# Shaping a minibinder against a bacterial arylesterase

The starting design is a 69-residue minibinder that lays its first helix across a patch of helices and loops on a bacterial arylesterase. All structures and binding outcomes described here come from computation, not measurement.

Target sequence: MTAKKWDFTSFDGVKLKIHELGEGRPVLLLHGLFSNAETNWIKFGHAGALADAGFRVIMPDLRAHGESEAPHDPAAYPDDVLVQDVLALITHLQLTDYDLGGFSLGARTTARLLVTGAKPGRAILAGMGLQGLAGWEKRQAFFQEAIRLKDSAKRGDPHWMAIQFMKSQKIDPEAARLLLSTFSDMDPAEAASIETETLVLCGSEDRDNGDPEELAAILLNGHHVEIPGTHMSSVTKAEMNQEMVRFLVG

Starting binder: VDEKYFNEEEYTGQEELTEDDKFWFMVLLSDVLKTGDKKLIKKFLKFLAKIFKMFGVEDELEEFIEEVE

Predicted complex (target, then binder):
């Protein structure tokens, strides 16, 4: 099964590449920082598993990622620009009865969407913990440092894996730097207001974004599932799509 | 680690070994090494050797493995 690609012009004219697979109930999936729809959702079979389960899987390459535009104009990076992009996409597709999920940065974006007006039936926060939402400035600083050190970091540097990922995915460092400045902490009280039935899905060795059990516990209708892997390797695990299918099918 | 990722036939016809391929091989190798399973480790290392040879970069394999360790 091969994903379709099409262009979407966002609220400010920036073009985003949208990947789509399957037919049925829409599920919108948001990839992590320095990633893209192909590497996060398609390559390791997650989109395929959901499509086989009867979902229409919609996967944007986020602004500054993958095949989407990565402008260098600072005006293209207003506060919470990724949230604005996804809201515009939801409106464009006229999605009213759908599910929504994301991994890492995509999970943060999903949580922001849920408190900003998106009304999916079910939500997935993958590779995310409470501190990743409430303490994002610390993660932002980590990734800004990774960009700064991209040509000088050595094996053993805590940023080394992130730098290798950024390079492997051909991320434009100036666009990434601008994008990172658009995120802010989410108040724990805002997260606690989320009523959408939500799965928090995290690798057993993944605490990069804090504690997933604390995040699930603060949500009014939250569930937690653990799968094998680290922040990076959990994306390669079939258990990720198995648990996503199990949750979304209900 | 799922052994379906040890399939050299999926790389047949590809023009070059991409940086995307190398990144994910690095992630998978790290996972495999953590198992401590000597048979699995040997099998994955043989797979990597075949792939690097397929693309004419076999002399890069030792350094690649050292960066994961």
């Amino acid at each position: 099964m091969t994903a379709k690609k099409w262009d979407f012009t966002s609220f400010d004219g920036v073009k985003l590449k949208i990947h789509e697979l399957g037919e049925g109930r829409p599920v919108l999936l948001l990839h992590g920082l320095f990633s893209n729809a192909e590497t996060n959702w398609i390559k390791f079979g997650h989109a395929g598993a959901l499509a086989d389960a009867g979902f229409r899987v919609i996967m944007p390459d986020l602004r500054a990622h993958g095949e989407s535009e990565a402008p260098h104009d600072p005006a293209a990076y207003p506060d919470d620009v990724l949230v604005q992009d996804v809201l515009a996409l939801i409106t464009h597709l006229q999605l009213t009865d759908y599910d929504l999920g994301g991994f890492s940065l995509g999970a943060r974006t999903t949580a922001r969407l849920l408190v900003t007006g998106a009304k999916p039936g079910r939500a997935i926060l993958a590779g995310m913990g409470l501190q990743g939402l409430a303490g994002w400035e610390k993660r932002q600083a980590f990734f800004q440092e990774a960009i700064r050190l991209k040509d000088s970091a050595k094996r053993g540097d805590p940023h080394w894996m992130a730098i290798q990922f950024m390079k492997s995915q051909k991320i434009d460092p100036e666009a990434a730097r601008l994008l990172l400045s658009t995120f802010s902490d989410m108040d724990p009280a805002e997260a606690a207001s989320i009523e959408t039935e939500t799965l928090v899905l995290c690798g057993s060795e993944d605490r990069d974004n804090g504690d997933p059990e604390e995040l699930a516990a603060i949500l009014l209708n939250g569930h937690h599932v653990e799968i094998p892997g680290t922040h990076m390797s959990s994306v390669t695990k079939a258990e990720m799509n198995q648990e996503m299918v199990r949750f979304l099918v209900g | 680690v799922d052994e379906k990722y040890f399939n050299e036939e999926e790389y047949t016809g590809q023009e070059e070994l991409t940086e995307d391929d190398k990144f994910w091989f690095m992630v998978l190798l790290s996972d495999v090494l953590k198992t401590g399973d000597k048979k699995l480790i040997k099998k994955f290392l043989k797979f990597l050797a075949k792939i690097f040879k397929m693309f004419g970069v076999e002399d890069e394999l030792e350094e690649f493995i050292e960066e994961v360790e």

Binder helix 1 sets F23, W24, M26, V27 and L28 against a largely nonpolar target surface that includes F44, M161, F165, M232 and T236. Around it, binder D20, D31 and K34 form salt bridges with target K43, K237 and E205, respectively. Y5, in the binder's N-terminal loop, rests on target F44, while the binder's C-terminal backbone hydrogen-bonds to target R155.

## Helix 1 and the N-terminal loop

Round 1 combines Y5D, D20S and W24F, and the result is expected to be a stronger binder. Position 5 leaves target F44 for a salt bridge with target K237. S20 keeps the hydrogen bond to target Q169 but lets go of T39 and K43. F24 covers the same target residues as the larger tryptophan, apart from K43.

The binder's loop also engages: Y11 and Q14 meet target K43, and K4 pairs with target E239. Binder D31 and K34 lose their salt bridges. Smaller helix side chains may leave target K43 available to the loop, but no single mutation can be credited. All three are carried forward.

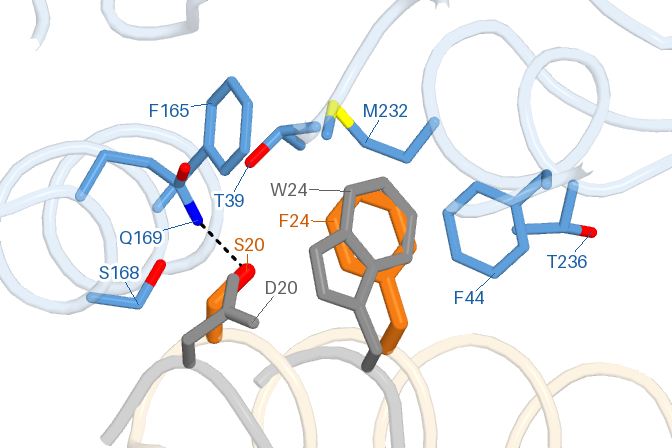
W24F and D20S, with old side chains in gray, new ones in orange, and target residues including F44, F165 and Q169 in blue. Dashes in these pictures mark polar contacts in a single prediction; the description keeps to bonds found in a majority of the models.

Round 2 tries E10D in the loop, and predicted binding is about unchanged. E10 makes a backbone hydrogen bond with target K43, whereas the shorter aspartate has no lasting contact. Binder Y11 and Q14 also release that lysine, while K34 regains target E205, perhaps in compensation. E10 stays.

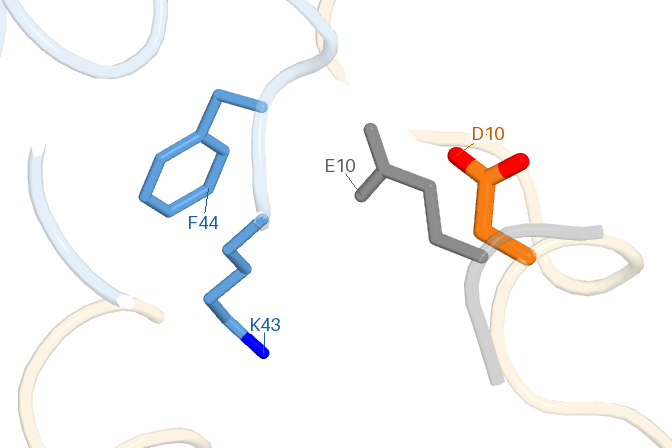
E10D beside target K43 and F44.

With F24K in round 3, the design comes out far behind in the prediction. The phenyl ring lies against target T39, F44, F165, M232 and T236, of which lysine retains only F44. The binder shifts, its K4 and D5 salt bridges break, and its E19 picks up target Q169 and K170. A charge is probably costly on this nonpolar surface, and the mutation is dropped.

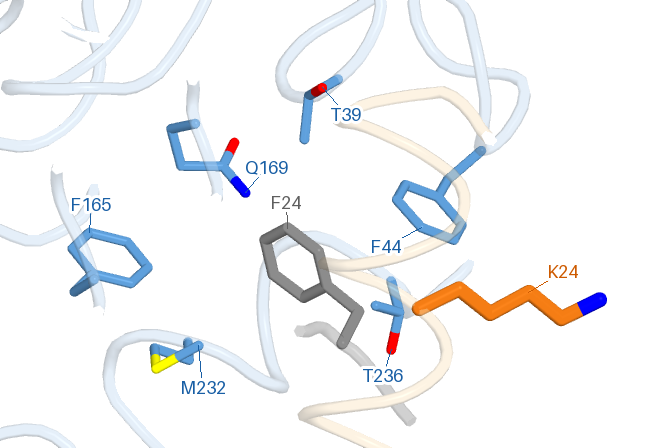
F24K with target residues including F44, F165 and M232.

## The C-terminus and the side of helix 1

Round 4 shortens the binder's terminal residue with E69D, which comes out level with the best design so far in the prediction. A backbone hydrogen bond to target R155 gives way to a glancing contact, suggesting that this bond matters little. The design keeps E69.

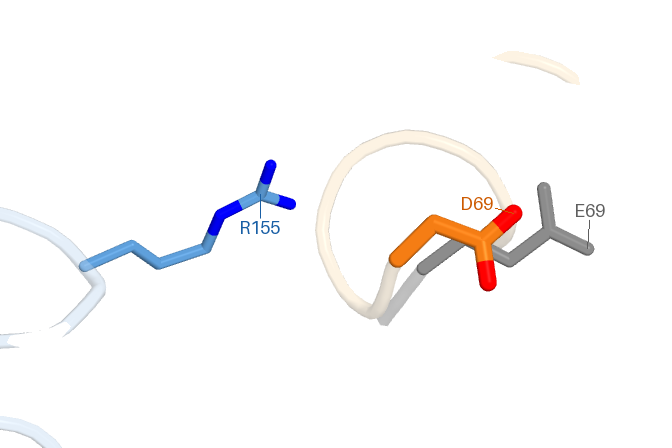
E69D next to target R155.

L28Q, in round 5, is expected to make a much weaker binder. In the best design so far, this helix 1 leucine only brushes target T236 and K237. Glutamine holds no stable contact, and the binder sits in a different orientation. Such light contacts do not explain so large a loss, though leucine may help support the binder's own fold. L28 is retained.

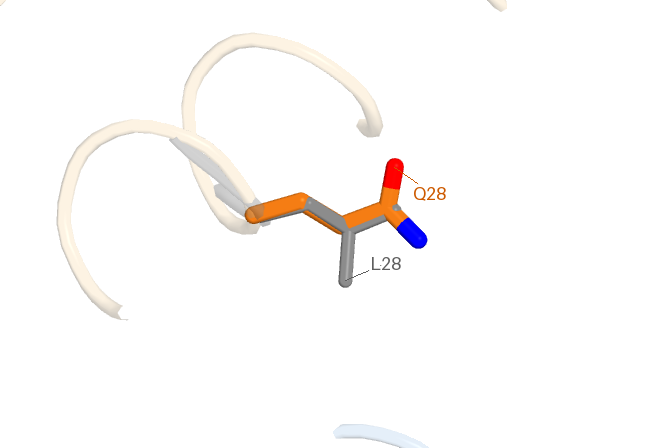
L28Q, with the old binder laid onto the new pose and no target residue near enough to draw.

## The N-terminal loop and the charged rim

Round 6 introduces E10V and comes out ahead in the prediction. In place of glutamate's backbone hydrogen bond to target K43, valine nestles against both K43 and F44. Binder F24 now reaches target V235 too. A small hydrophobic group plausibly suits the aromatic ring and the lysine's hydrocarbon stem better than either glutamate or aspartate does. V10 joins the best design so far.

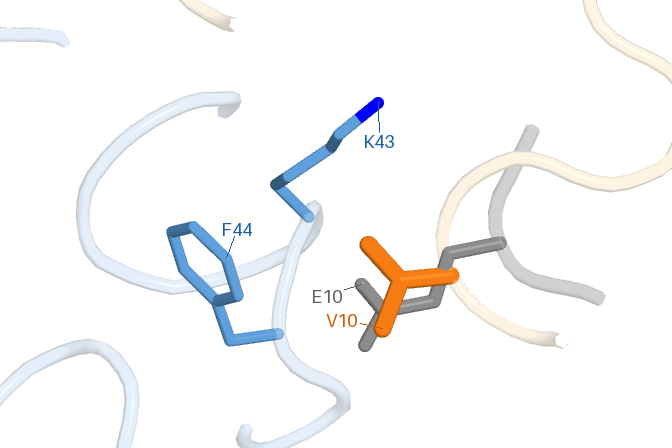
E10V beside target K43 and F44.

In round 7, V1Y at the binder's N-terminus gives what is expected to be a far weaker binder. Both valine and tyrosine merely graze target K237, so the local contacts offer no explanation. Binder F24 does lose target M232 and V235, which may mean the bulky ring disturbs the central packing indirectly. V1 remains.

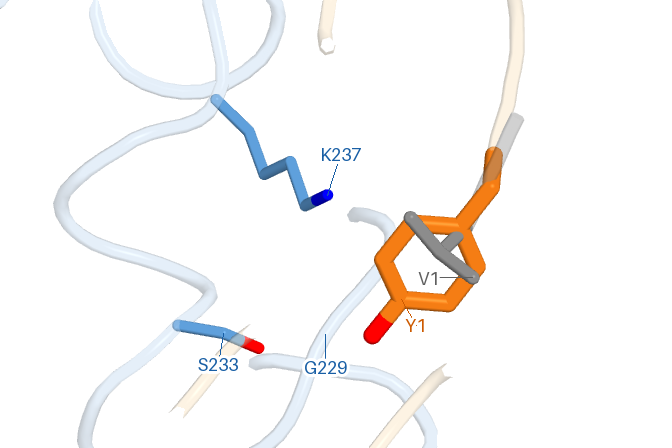
V1Y near target G229, S233 and K237.

Round 8 makes V10E, E19K and E67L together, and falls far behind in the prediction. Position 10 loses its hold on target K43 and F44. Position 19, in helix 1, still only skims target S168, and position 67, in helix 3, loses its backbone hydrogen bond to target R155. The binder shifts and gives up its K4 and D5 salt bridges. Undoing round 6 probably contributes, but this round cannot apportion the loss. None of the three is kept.

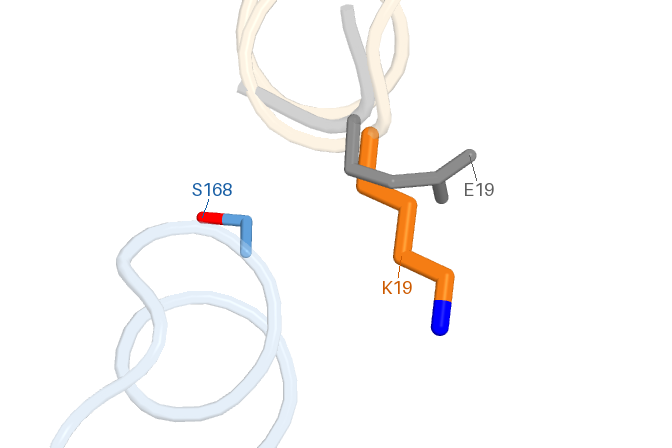
E19K beside target S168.

Round 9 lengthens a helix 1 side chain with D21E, and a much weaker binder is expected. D21 forms a salt bridge with target K43, whereas E21 pairs with target R155 in a different binding arrangement. Because the charge is unchanged, reach and geometry seem to matter here. D21 stays.

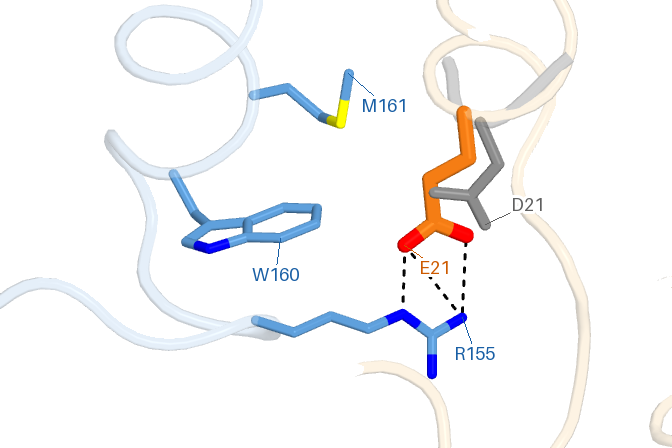
D21E near target R155, W160 and M161, with the old binder laid onto the new pose.

## The binding face of helix 1

Round 10 brings F24I, which is expected to bind about as well as the best design so far. Isoleucine keeps target F44 and T236 but loses the ring's contacts with T39, F165, M232 and V235. Meanwhile, binder S20 gains a hydrogen bond to target T39. Set beside the lysine result, this suggests that hydrophobic character counts for more than full coverage. F24 is retained.

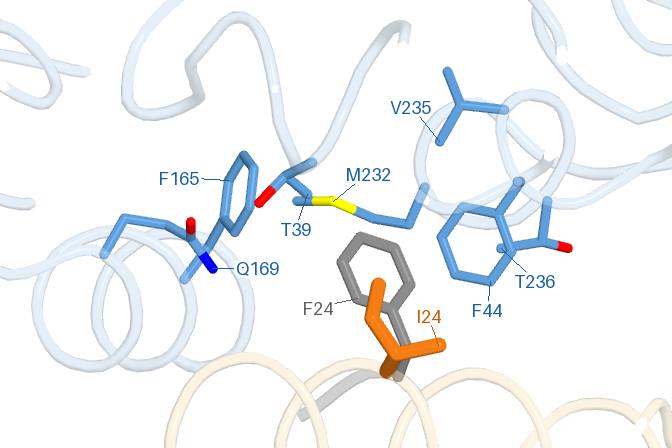
F24I among target residues including F44, F165 and T236.

E19K returns alone in round 11, and the prediction hardly moves. Lysine lies against target S168, which glutamate only brushed, with no evident benefit, and it is not adopted. Tolerance of this charge reversal points to V10E, E67L or the combination as the trouble in round 8.

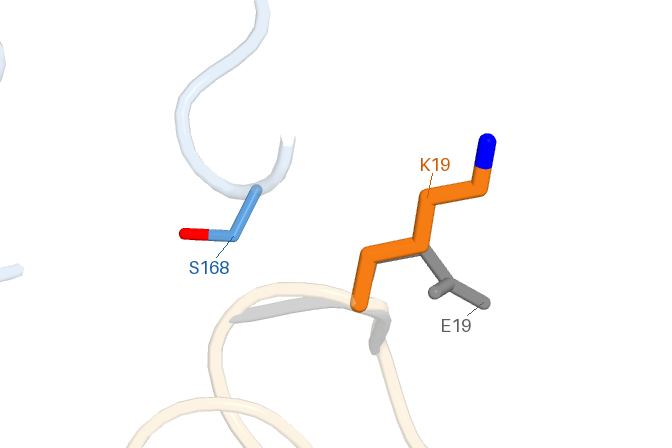
E19K and nearby target S168.

Round 12 tries F24Y, a tie in the prediction. Tyrosine preserves the ring's contacts with target T39, F44, F165, V235 and T236, losing only M232. The site appears to accept a hydroxyl on an otherwise nonpolar ring, but the design keeps phenylalanine.

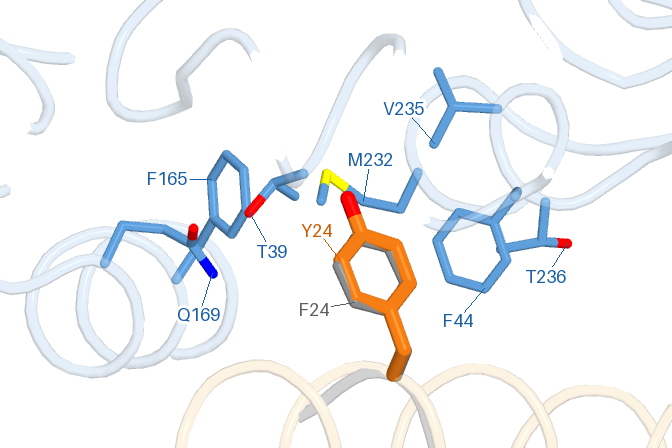
F24Y with target residues including T39, F44, F165 and M232.

For round 13, E19L, D21N and F24N together come out far behind in the prediction. The binder cannot be placed reliably, so its new contacts are unknown. The mutations remove the charge that pairs with target K43 and swap the central ring for a small polar amide. Either seems a likelier cause than the change at lightly engaged position 19, though none is isolated. The set is discarded.

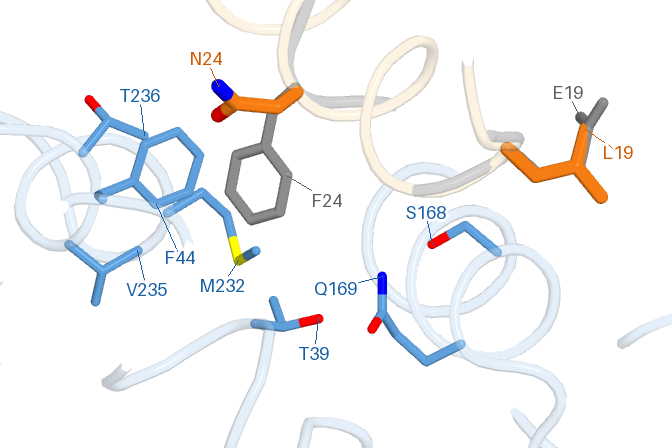
F24N and E19L laid onto the earlier design's pose, near target F44, S168 and M232.

Round 14 combines D21L, F23A and L28F, and is expected to yield a much weaker binder. Again, no trustworthy placement emerges. Leucine cannot replace D21's salt bridge, and alanine lacks the ring that F23 spreads over target M161, Q164, F165, S168 and M232. F28 adds bulk where leucine just reaches target T236. Any of these could contribute, and none is carried forward.

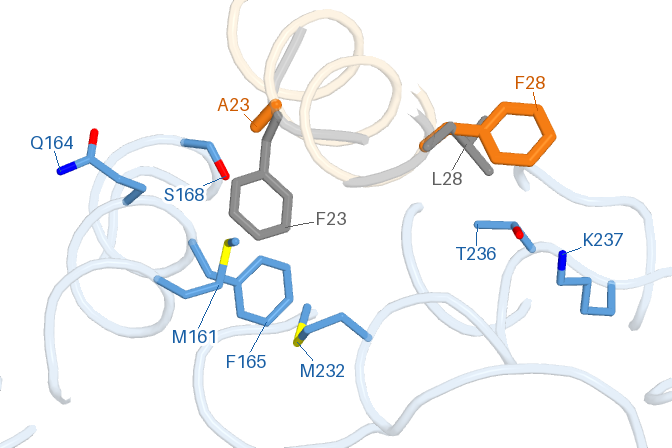
F23A and L28F laid onto the earlier design's pose, with target residues including M161, F165, M232 and T236.

## Polar contacts around the hydrophobic patch

D31H, in round 15, puts the design far behind in the prediction. On helix 1, D31 hydrogen-bonds to target S233, while the histidine variant has no dependable modelled position. A compact hydrogen-bond acceptor may fit this spot better than a larger, mostly neutral ring. D31 is kept.

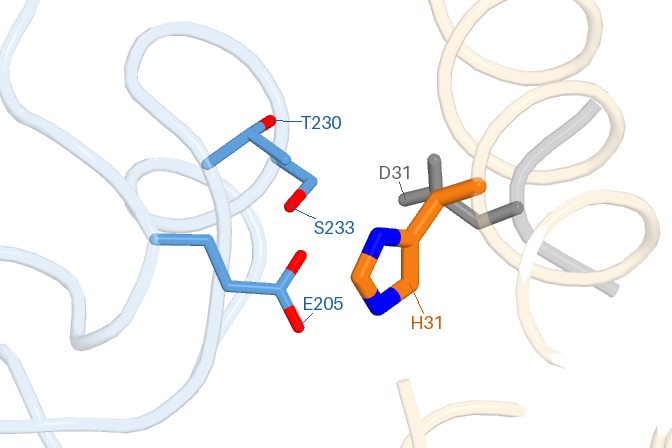
D31H near target E205, T230 and S233.

Round 16 changes the loop with K4D, D5Y and V10A, and the variant is expected to be a far weaker binder. The salt bridges to target E239 and K237 disappear, as does valine's packing against target K43 and F44. The binder docks differently: D4 has no regular partner, Y5 meets target K167 and S168, and A10 grazes target R155. Lost charge complementarity is a plausible cause, although the individual effects cannot be separated. These mutations are dropped.

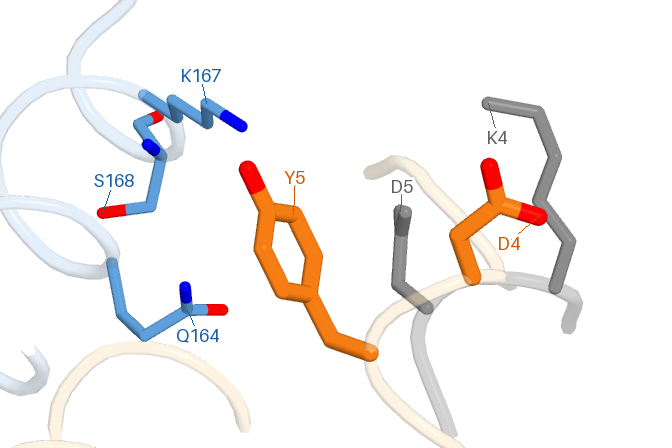
D5Y and K4D near target Q164, K167 and S168, with the old binder laid onto the new pose.

## The whole interface

The best design overall carries Y5D, E10V, D20S and W24F, and is expected to be a much stronger binder than the start, with a confidently modelled interface.

Final binder: VDEKDFNEEVYTGQEELTESDKFFFMVLLSDVLKTGDKKLIKKFLKFLAKIFKMFGVEDELEEFIEEVE

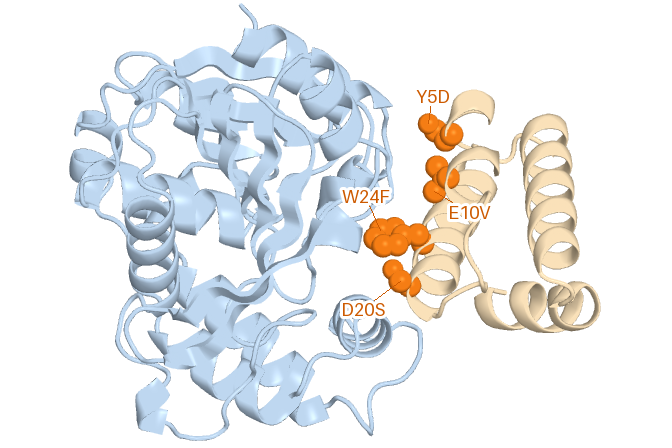
The final complex, with the target in pale blue, the binder in pale orange and side chains that differ from the start as orange spheres.

For this target, the predictions favor a hydrophobic helix face: binder F23, M26 and V27 over the target's M161, F165 and M232 region, and a sizeable, largely nonpolar residue at 24 against target F44 and T236. Phenylalanine, isoleucine and tyrosine serve about equally there. They also favor a small hydrophobic side chain, valine, at binder position 10 beside target K43 and F44.

Around that center, the preferred design pairs binder K4 with target E239, and the short acids D5 and D21 with target K237 and K43. Binder S20 and D31 hydrogen-bond to target Q169 and S233. Binder positions 19 and 69 tolerate the single changes tried. The predictions argue against lysine at 24, glutamine at 28, tyrosine at 1, histidine at 31 and even one extra methylene at 21.